# Stepwise redesign of a minibinder against a TusA family sulfurtransferase

The target was a sulfurtransferase of the TusA family.

Target sequence: MGEAGEGHGITHRLDVLGFNCPVPVAKTREALEELANGNVLEVLADDPETLQDMPLLIGRGPHALLEVNKEEGEIRFVIEVKA

Starting binder sequence: QLSFRQLVELAMRLMGGNVDIVTARNIILALMAVFGRGAFLRFVDNELDDFLRENFPDEDPDEVRRFLRDRSRRMSRRDLRRRYDQMMDFIRNR

Computed backbone of the complex, before any changes:
Amino acid sequence: MGEAGEGHGITHRLDVLGFNCPVPVAKTREALEELANGNVLEVLADDPETLQDMPLLIGRGPHALLEVNKEEGEIRFVIEVKA
Amino acid sequence: QLSFRQLVELAMRLMGGNVDIVTARNIILALMAVFGRGAFLRFVDNELDDFLRENFPDEDPDEVRRFLRDRSRRMSRRDLRRRYDQMMDFIRNR
């Protein structure tokens, strides 16, 4: 997980392409724990299970899932950290 | 020698502790790659309720059991092994 340049509010990016659950969800949880209130994490995944798993993870916690976008087998999640 | 349940609980600790139910149920599926479907189903049928009561008391055991049984029928042995290997790489590289 690394810092992003200023690009429409994204502050950090996490690339989990090629990983299947539980790894994408575990990496996302770890990234969110390291981020501060107001940070915005973009997660790029390609395991179709993340379409169900990521909203469940985020919905059970304090953070906000701002966007889910699927294009050409890639799934992009945008998450706002709420501490 | 660790039992199926013991290895689930160990993997949960090694993946950072405080894992959510979504991660935990996927750990359970990935471990089917190592223990086989028989051991997996014995865990689901005989130990899951106690496991959830102790680790995730707010979760509905019937919902988790349905997820595990449904997914276990839809995943090939190769898919399960890939998930297991990736999980172990994640643990090793933490």

All structures and outcomes described here were computed rather than measured, and remain unverified predictions.

## 1. Round one: F56Y

The replacement F56Y, in a binder loop, was predicted to be beneficial and became the baseline. Neither ring made steady contact with the target, although binder D20 gained a salt bridge to target R29 elsewhere. The added hydroxyl may have acted indirectly, by adjusting the loop, but the contacts did not establish a cause.

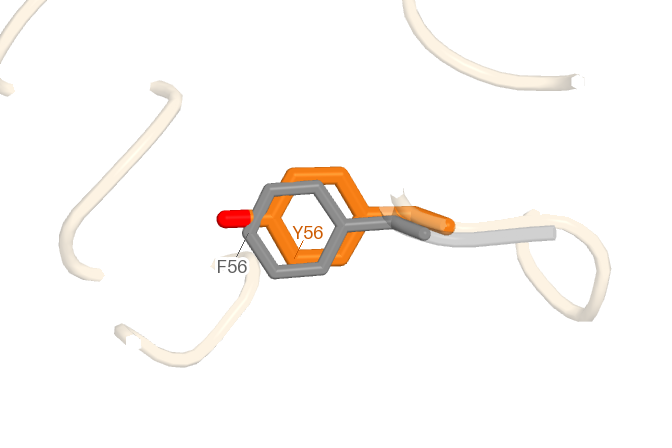
F56Y is shown with no target residue near enough to draw; in the close-ups, old side chains are gray, new ones orange and target residues blue. Only one of the repeated predictions is pictured each time, with dashes for its possible hydrogen bonds; the description keeps to bonds found in a majority of the models.

## 2. Round two: E59Q/R74M

Computed binding went down sharply with E59Q/R74M, and the baseline was kept. Binder loop residue E59 had formed a salt bridge with target R60, while R74, in helix 4, had only grazed target E49. The variant could not be placed on the target with confidence. Each replacement removed a charge complementary to its neighbor on the target, so either or both could have been responsible.

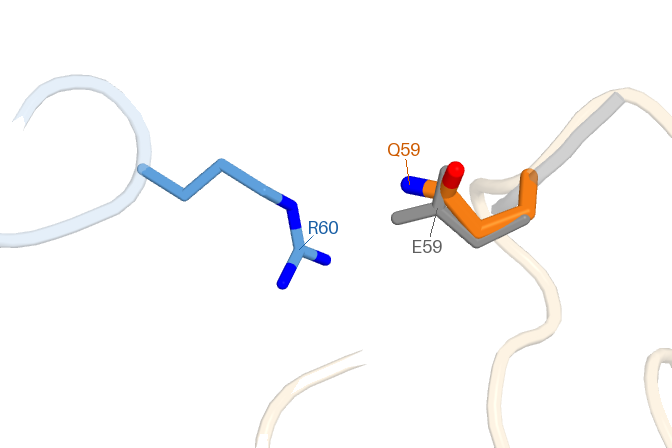
E59Q is shown with target R60.

## 3. Round three: R83E/Q86Y

The pair R83E/Q86Y, in binder helix 5, was strongly disfavored by the calculation and was discarded. R83 had packed against target N20, hydrogen-bonded to the C21 backbone and formed a salt bridge with D47. Binder Q86 had hydrogen-bonded to the backbone of target G18 and N20 and rested against F19.

No reliable binding arrangement emerged for the variant. Glutamate would be expected to repel target D47, and tyrosine is a bulky substitute for an amide, but the two effects were not separated.

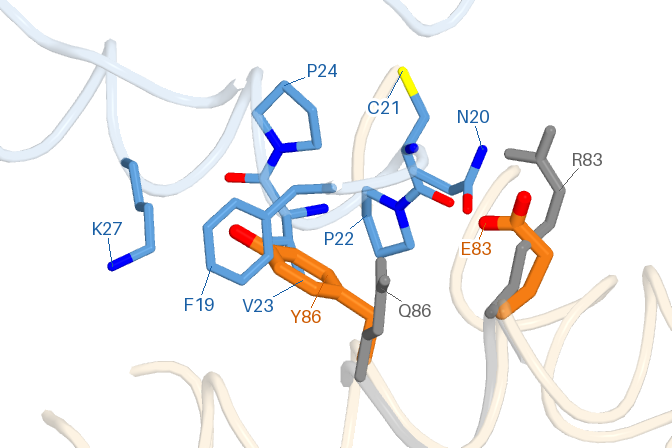
R83E/Q86Y is shown laid onto the earlier design's pose, with target F19, N20, C21, P22, V23, P24 and K27.

## 4. Round four: R82K

R82K, also in helix 5, was predicted to be neutral and was not adopted. Arginine had hydrogen-bonded to target N20 and to the G18 backbone. Lysine kept the bond to N20 and packed against it, but lost the bond to G18. Meanwhile, target R29 exchanged its salt bridge with binder D20 for a hydrogen bond to the backbone of binder G17. A long, positive hydrogen-bond donor of either kind apparently sufficed at position 82.

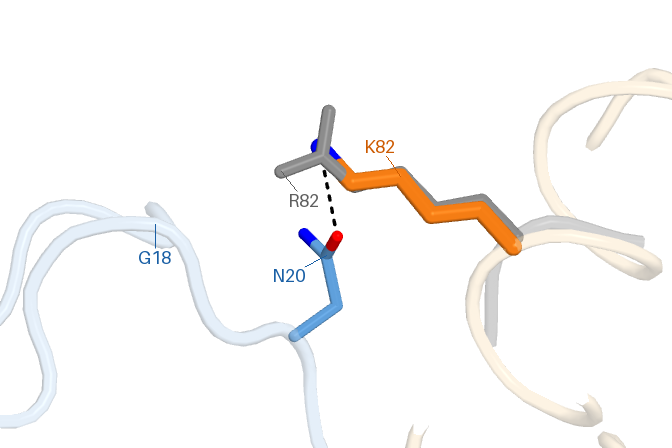
R82K is shown with target G18 and N20.

## 5. Round five: R94H

At the binder's C-terminus, R94H was predicted to be deleterious, leaving the baseline unchanged. The arginine's salt bridge with target E30 gave way to a hydrogen bond and packing from histidine, and binder F90 lost its own contact with E30. Histidine is shorter and mostly uncharged at neutral pH, which probably made it a poorer partner for the carboxylate.

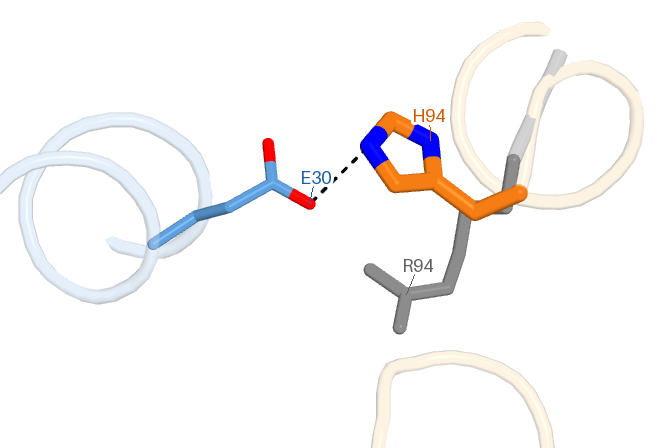
R94H is shown with target E30.

## 6. Round six: R71K

Computed binding fell with R71K, in helix 4, and the replacement was dropped. Arginine had packed on target E49, formed a salt bridge with it and hydrogen-bonded to Q52. Lysine retained only the salt bridge. Elsewhere, binder R83 gained a salt bridge to target E49, and binder F90 lost contact with target V23.

Charge alone seemed insufficient here. Arginine's broad guanidinium group can engage neighboring residues together more readily than lysine's single amino group.

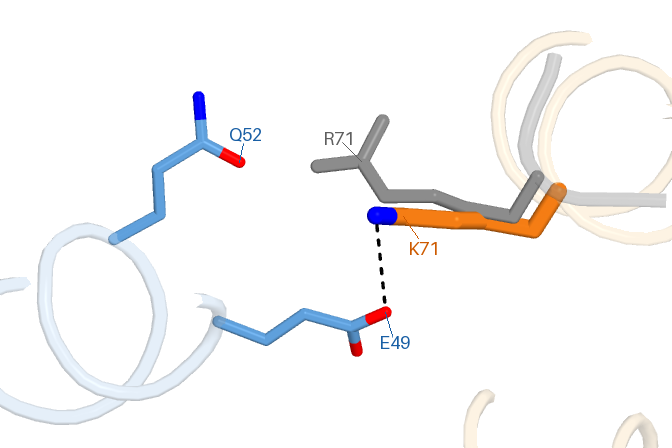
R71K is shown with target E49 and Q52.

## 7. Round seven: Q86L

Q86L, in helix 5, was predicted to be severely damaging and was set aside. The model gave no dependable position for the binder on the target. Leucine is close to glutamine in size, but its side chain cannot hydrogen-bond to the backbone of target G18 and N20. Together with the tyrosine variant of round three, this suggested that the target loop needed a well-placed polar group more than additional hydrophobic surface.

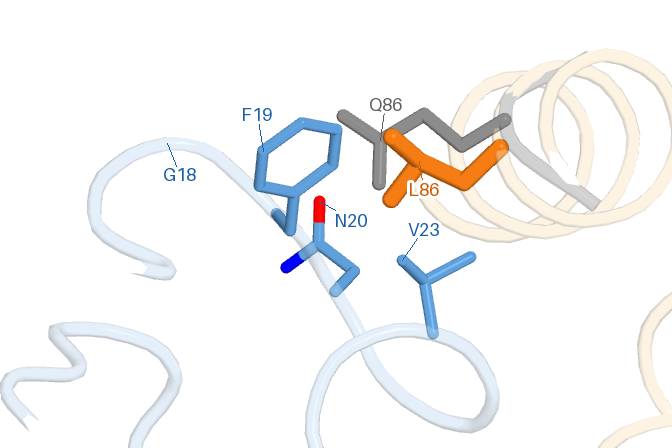
Q86L is shown laid onto the earlier design's pose, with target G18, F19, N20 and V23.

## 8. Round eight: Q1H/A30V

The calculation strongly favored Q1H/A30V, and both replacements joined F56Y in the baseline. Position 1, at the binder's N-terminus, had no steady target contact before or after. In helix 2, A30 had also lacked one, whereas valine lightly touched target C21 and P22.

Valine may have filled a small space beside this nonpolar patch or improved the binder's own packing. So light a contact did not readily explain so large a gain, however, and neither replacement was tested alone.

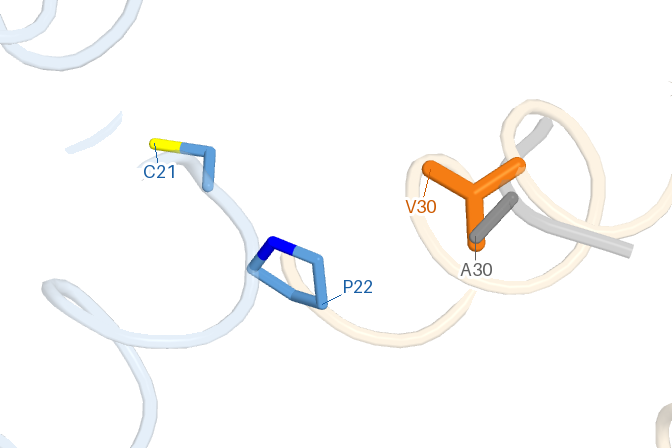
A30V is shown with target C21 and P22.

## 9. Round nine: D20Q/F67L

D20Q/F67L was predicted to be highly deleterious and was not retained. In the loop before helix 2, binder D20 had formed a salt bridge with target R29 and packed on L57; glutamine kept only the packing. In helix 4, binder F67 had brushed target E49 and Q52, while leucine made no steady contact.

Target R29 gained a hydrogen bond to the binder backbone at G17 but lost one at M15. Binder I21 and V22 also lost their packing on target R60 and V25, respectively. The missing charge, the missing ring or both may have loosened this region.

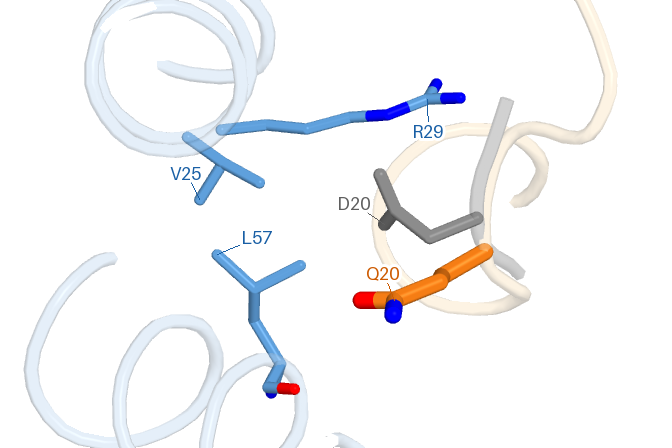
D20Q is shown with target V25, R29 and L57.

## 10. Round ten: R83Y

With R83Y, in helix 5, computed binding went down, so arginine stayed. Tyrosine packed on target N20 and C21 but lost the hydrogen bond to the C21 backbone and the salt bridge to D47. Nearby, binder R71 and R74 gained salt bridges to target D53 and E49, respectively, while the R71 bond to target Q52 and the packing of binder M75 on E49 disappeared. These rearrangements apparently did not make up for arginine's polar contacts.

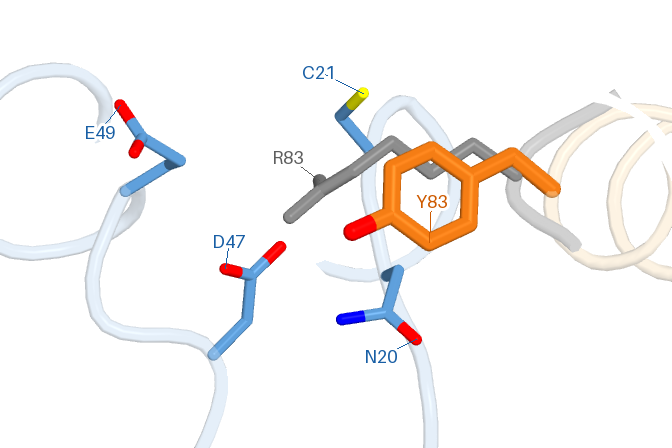
R83Y is shown with target N20, C21, D47 and E49.

## 11. Round eleven: N18P/D20E

The loop replacements N18P/D20E were disfavored by the calculation and were not carried forward. Binder N18 had made no steady target contact, whereas the backbone of P18 hydrogen-bonded to target R29, as did that of binder G16. Binder E20 preserved the salt bridge to target R29 and the packing on L57, and added packing on R29. Binder V22, however, lost contact with target V25.

The added contacts thus brought no predicted benefit. A rigid proline or a longer acid may have shifted the start of helix 2, though the cause remained unclear.

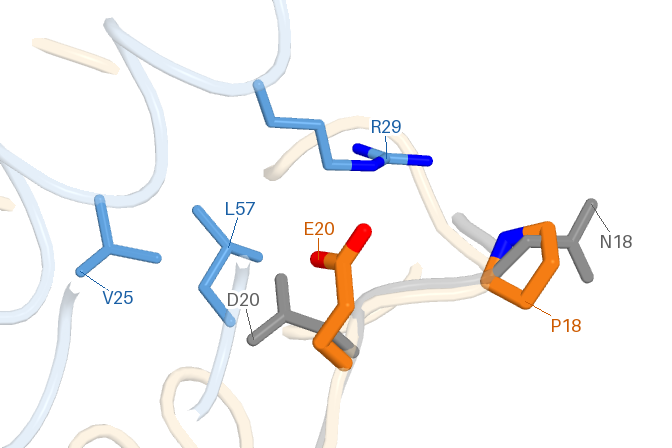
N18P/D20E is shown with target V25, R29 and L57.

## 12. Round twelve: M15L/E59F

Computed binding dropped steeply with M15L/E59F, and the baseline stood. In helix 1, the backbone of binder M15 had hydrogen-bonded to target R29. Leucine made no steady contact, although the backbone of binder N18 picked up a bond to R29. At loop position 59, phenylalanine traded the salt bridge with target R60 for packing on L56 and R60.

Both variants lacking E59 had now fared very poorly, consistent with a need for an acid there, but each carried a second replacement.

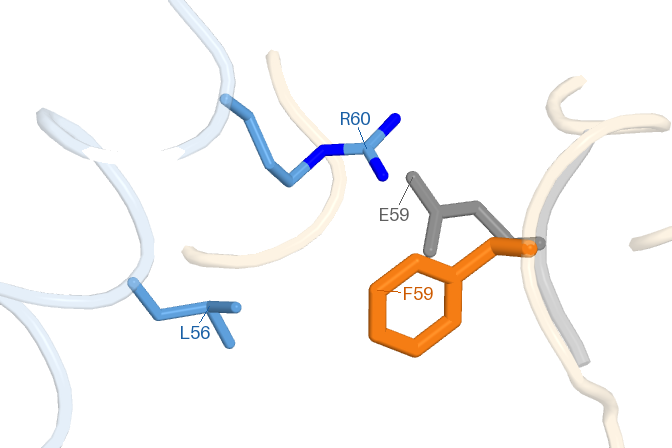
E59F is shown with target L56 and R60.

## 13. Round thirteen: R25M

R25M, in helix 2, was predicted to be advantageous and was added to the baseline. Arginine had formed a salt bridge with target D53, while methionine made no steady target contact. New packing appeared between binder D20 and target R29, binder E59 and target R60, and binder F67 and target Q52. Binder M15 lost its backbone bond to target R29, and binder F90 its contact with target E30.

A salt bridge must offset the cost of stripping water from two charges, and this one may not have done so. Methionine may also have let neighboring side chains settle closer to the target.

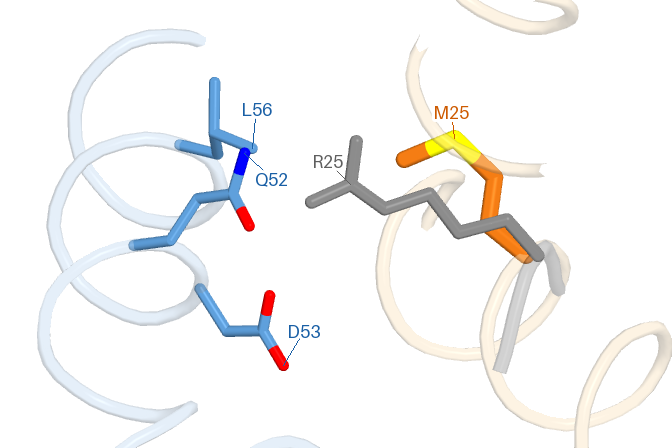
R25M is shown with target Q52, D53 and L56.

## 14. Round fourteen: R82K/M87Q

R82K/M87Q, in helix 5, was predicted to be damaging and was discarded. Binder R82 had hydrogen-bonded to target N20, which lysine now only skimmed. Binder M87 had packed on target P22, whereas glutamine made only glancing contact with P22 and V23.

Because R82K had been neutral in round four, placing a polar amide against this nonpolar patch was the likelier cause. The baseline had changed since then, however, and lysine no longer kept its hydrogen bond, so it could also have contributed.

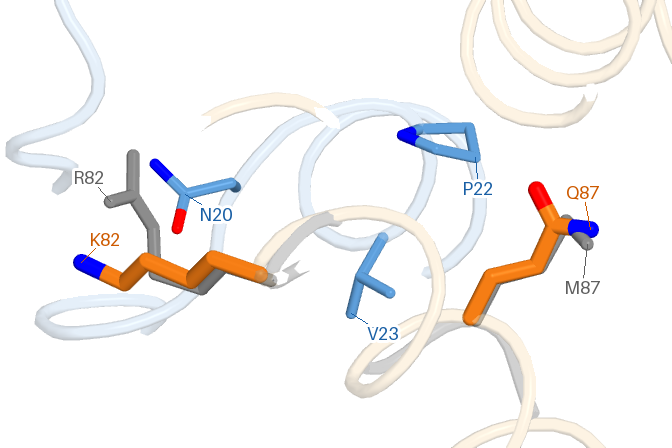
R82K/M87Q is shown with target N20, P22 and V23.

## 15. Round fifteen: R83L

The calculation heavily disfavored R83L, and helix 5 again kept its arginine. Leucine still packed on target N20 but bonded to neither the C21 backbone nor D47. The losses spread: binder R74 and Q86 lost hydrogen bonds to target Q52 and N20, respectively, and binder M75 lost its packing on target E49.

Glutamate (in a pair), tyrosine and leucine had all scored below arginine here. The site appeared to need its combination of reach, positive charge and hydrogen-bond donors.

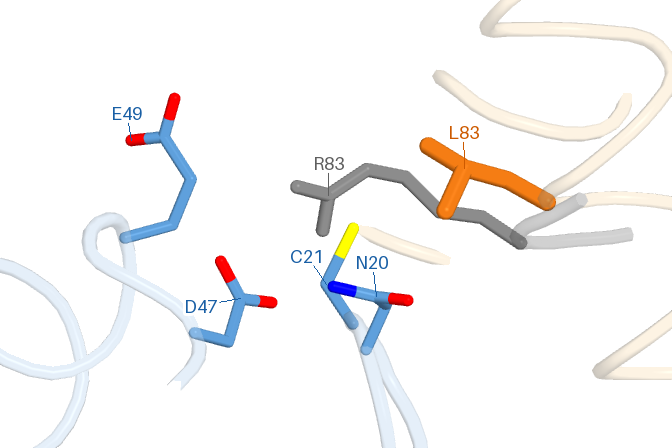
R83L is shown with target N20, C21, D47 and E49.

## 16. Round sixteen: F90Y

F90Y, in helix 5, was predicted to be tolerated, with no clear gain, and was not adopted. Tyrosine preserved phenylalanine's packing on target V23, A26 and K27, and added packing and a hydrogen bond with E30. The shared aromatic ring probably did most of the work, since a surface hydrogen bond often merely replaces one with water.

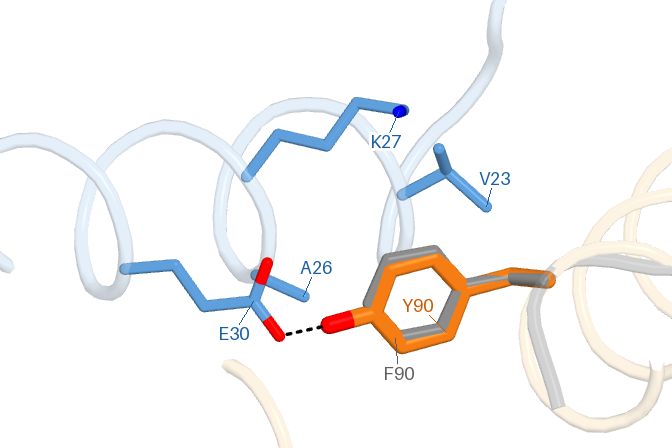
F90Y is shown with target V23, A26, K27 and E30.

## 17. Round seventeen: E63S

Computed binding was essentially unchanged by E63S, in helix 4, and the baseline was retained. Neither glutamate nor serine made steady contact with the target, consistent with a position whose size and charge mattered little to the interface.

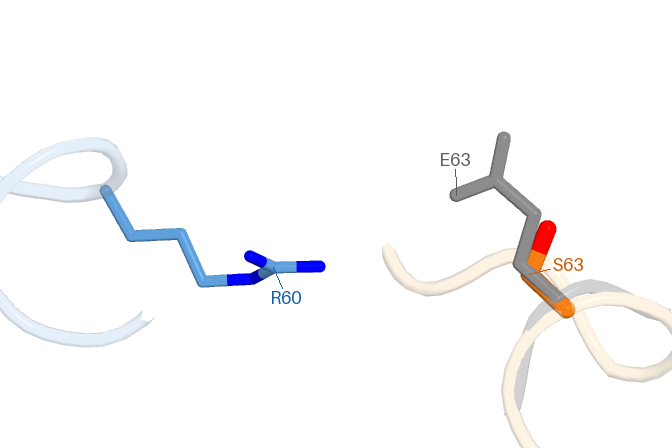
E63S is shown with target R60.

## The final design and what the target wants

The best design was the baseline from round thirteen, carrying Q1H/R25M/A30V/F56Y. It was predicted to bind far better than the starting design, with a confidently modelled interface.

Final binder sequence: HLSFRQLVELAMRLMGGNVDIVTAMNIILVLMAVFGRGAFLRFVDNELDDFLRENYPDEDPDEVRRFLRDRSRRMSRRDLRRRYDQMMDFIRNR

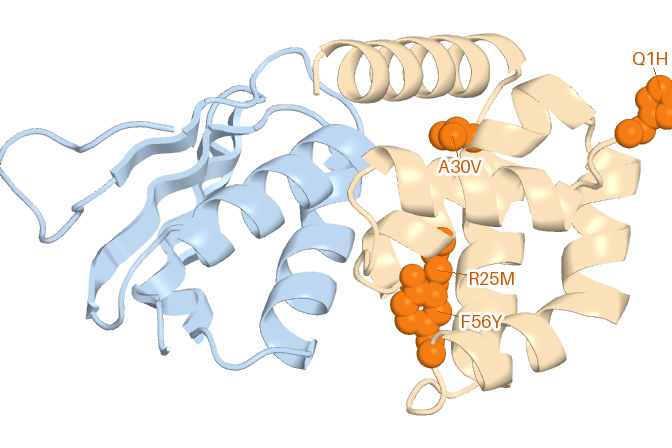
The final complex is shown with the target in pale blue, the binder in pale orange and the side chains that differ from the start as orange spheres.

The predictions favored precise polar contacts from binder helix 5: glutamine at 86 for the backbone of target G18 and N20, and arginine at 83 for target D47 and the C21 backbone. They also favored arginine over lysine at binder 71, facing target E49, Q52 and D53, and over histidine at 94, facing target E30. Acids at binder 20 and 59 appeared to suit target R29 and R60, although that evidence came only from paired replacements.

Nonpolar side chains covered the target's hydrophobic surface, with binder M15 and M87 on target P22, binder V22 against target V25, L56 and L57, and either phenylalanine or tyrosine at binder 90 over target V23, A26 and K27. At binder 25, methionine was preferred to a salt-bridging arginine.

The calculations argued against hydrophobic substitutes at binder 83 and 86, against giving up arginine at 71 or 94 and, less certainly, against a polar residue at 87. Extra contacts were no guarantee of better computed binding, and the predicted gains came from side chains that touched the target lightly or not at all, with the main polar anchors left in place.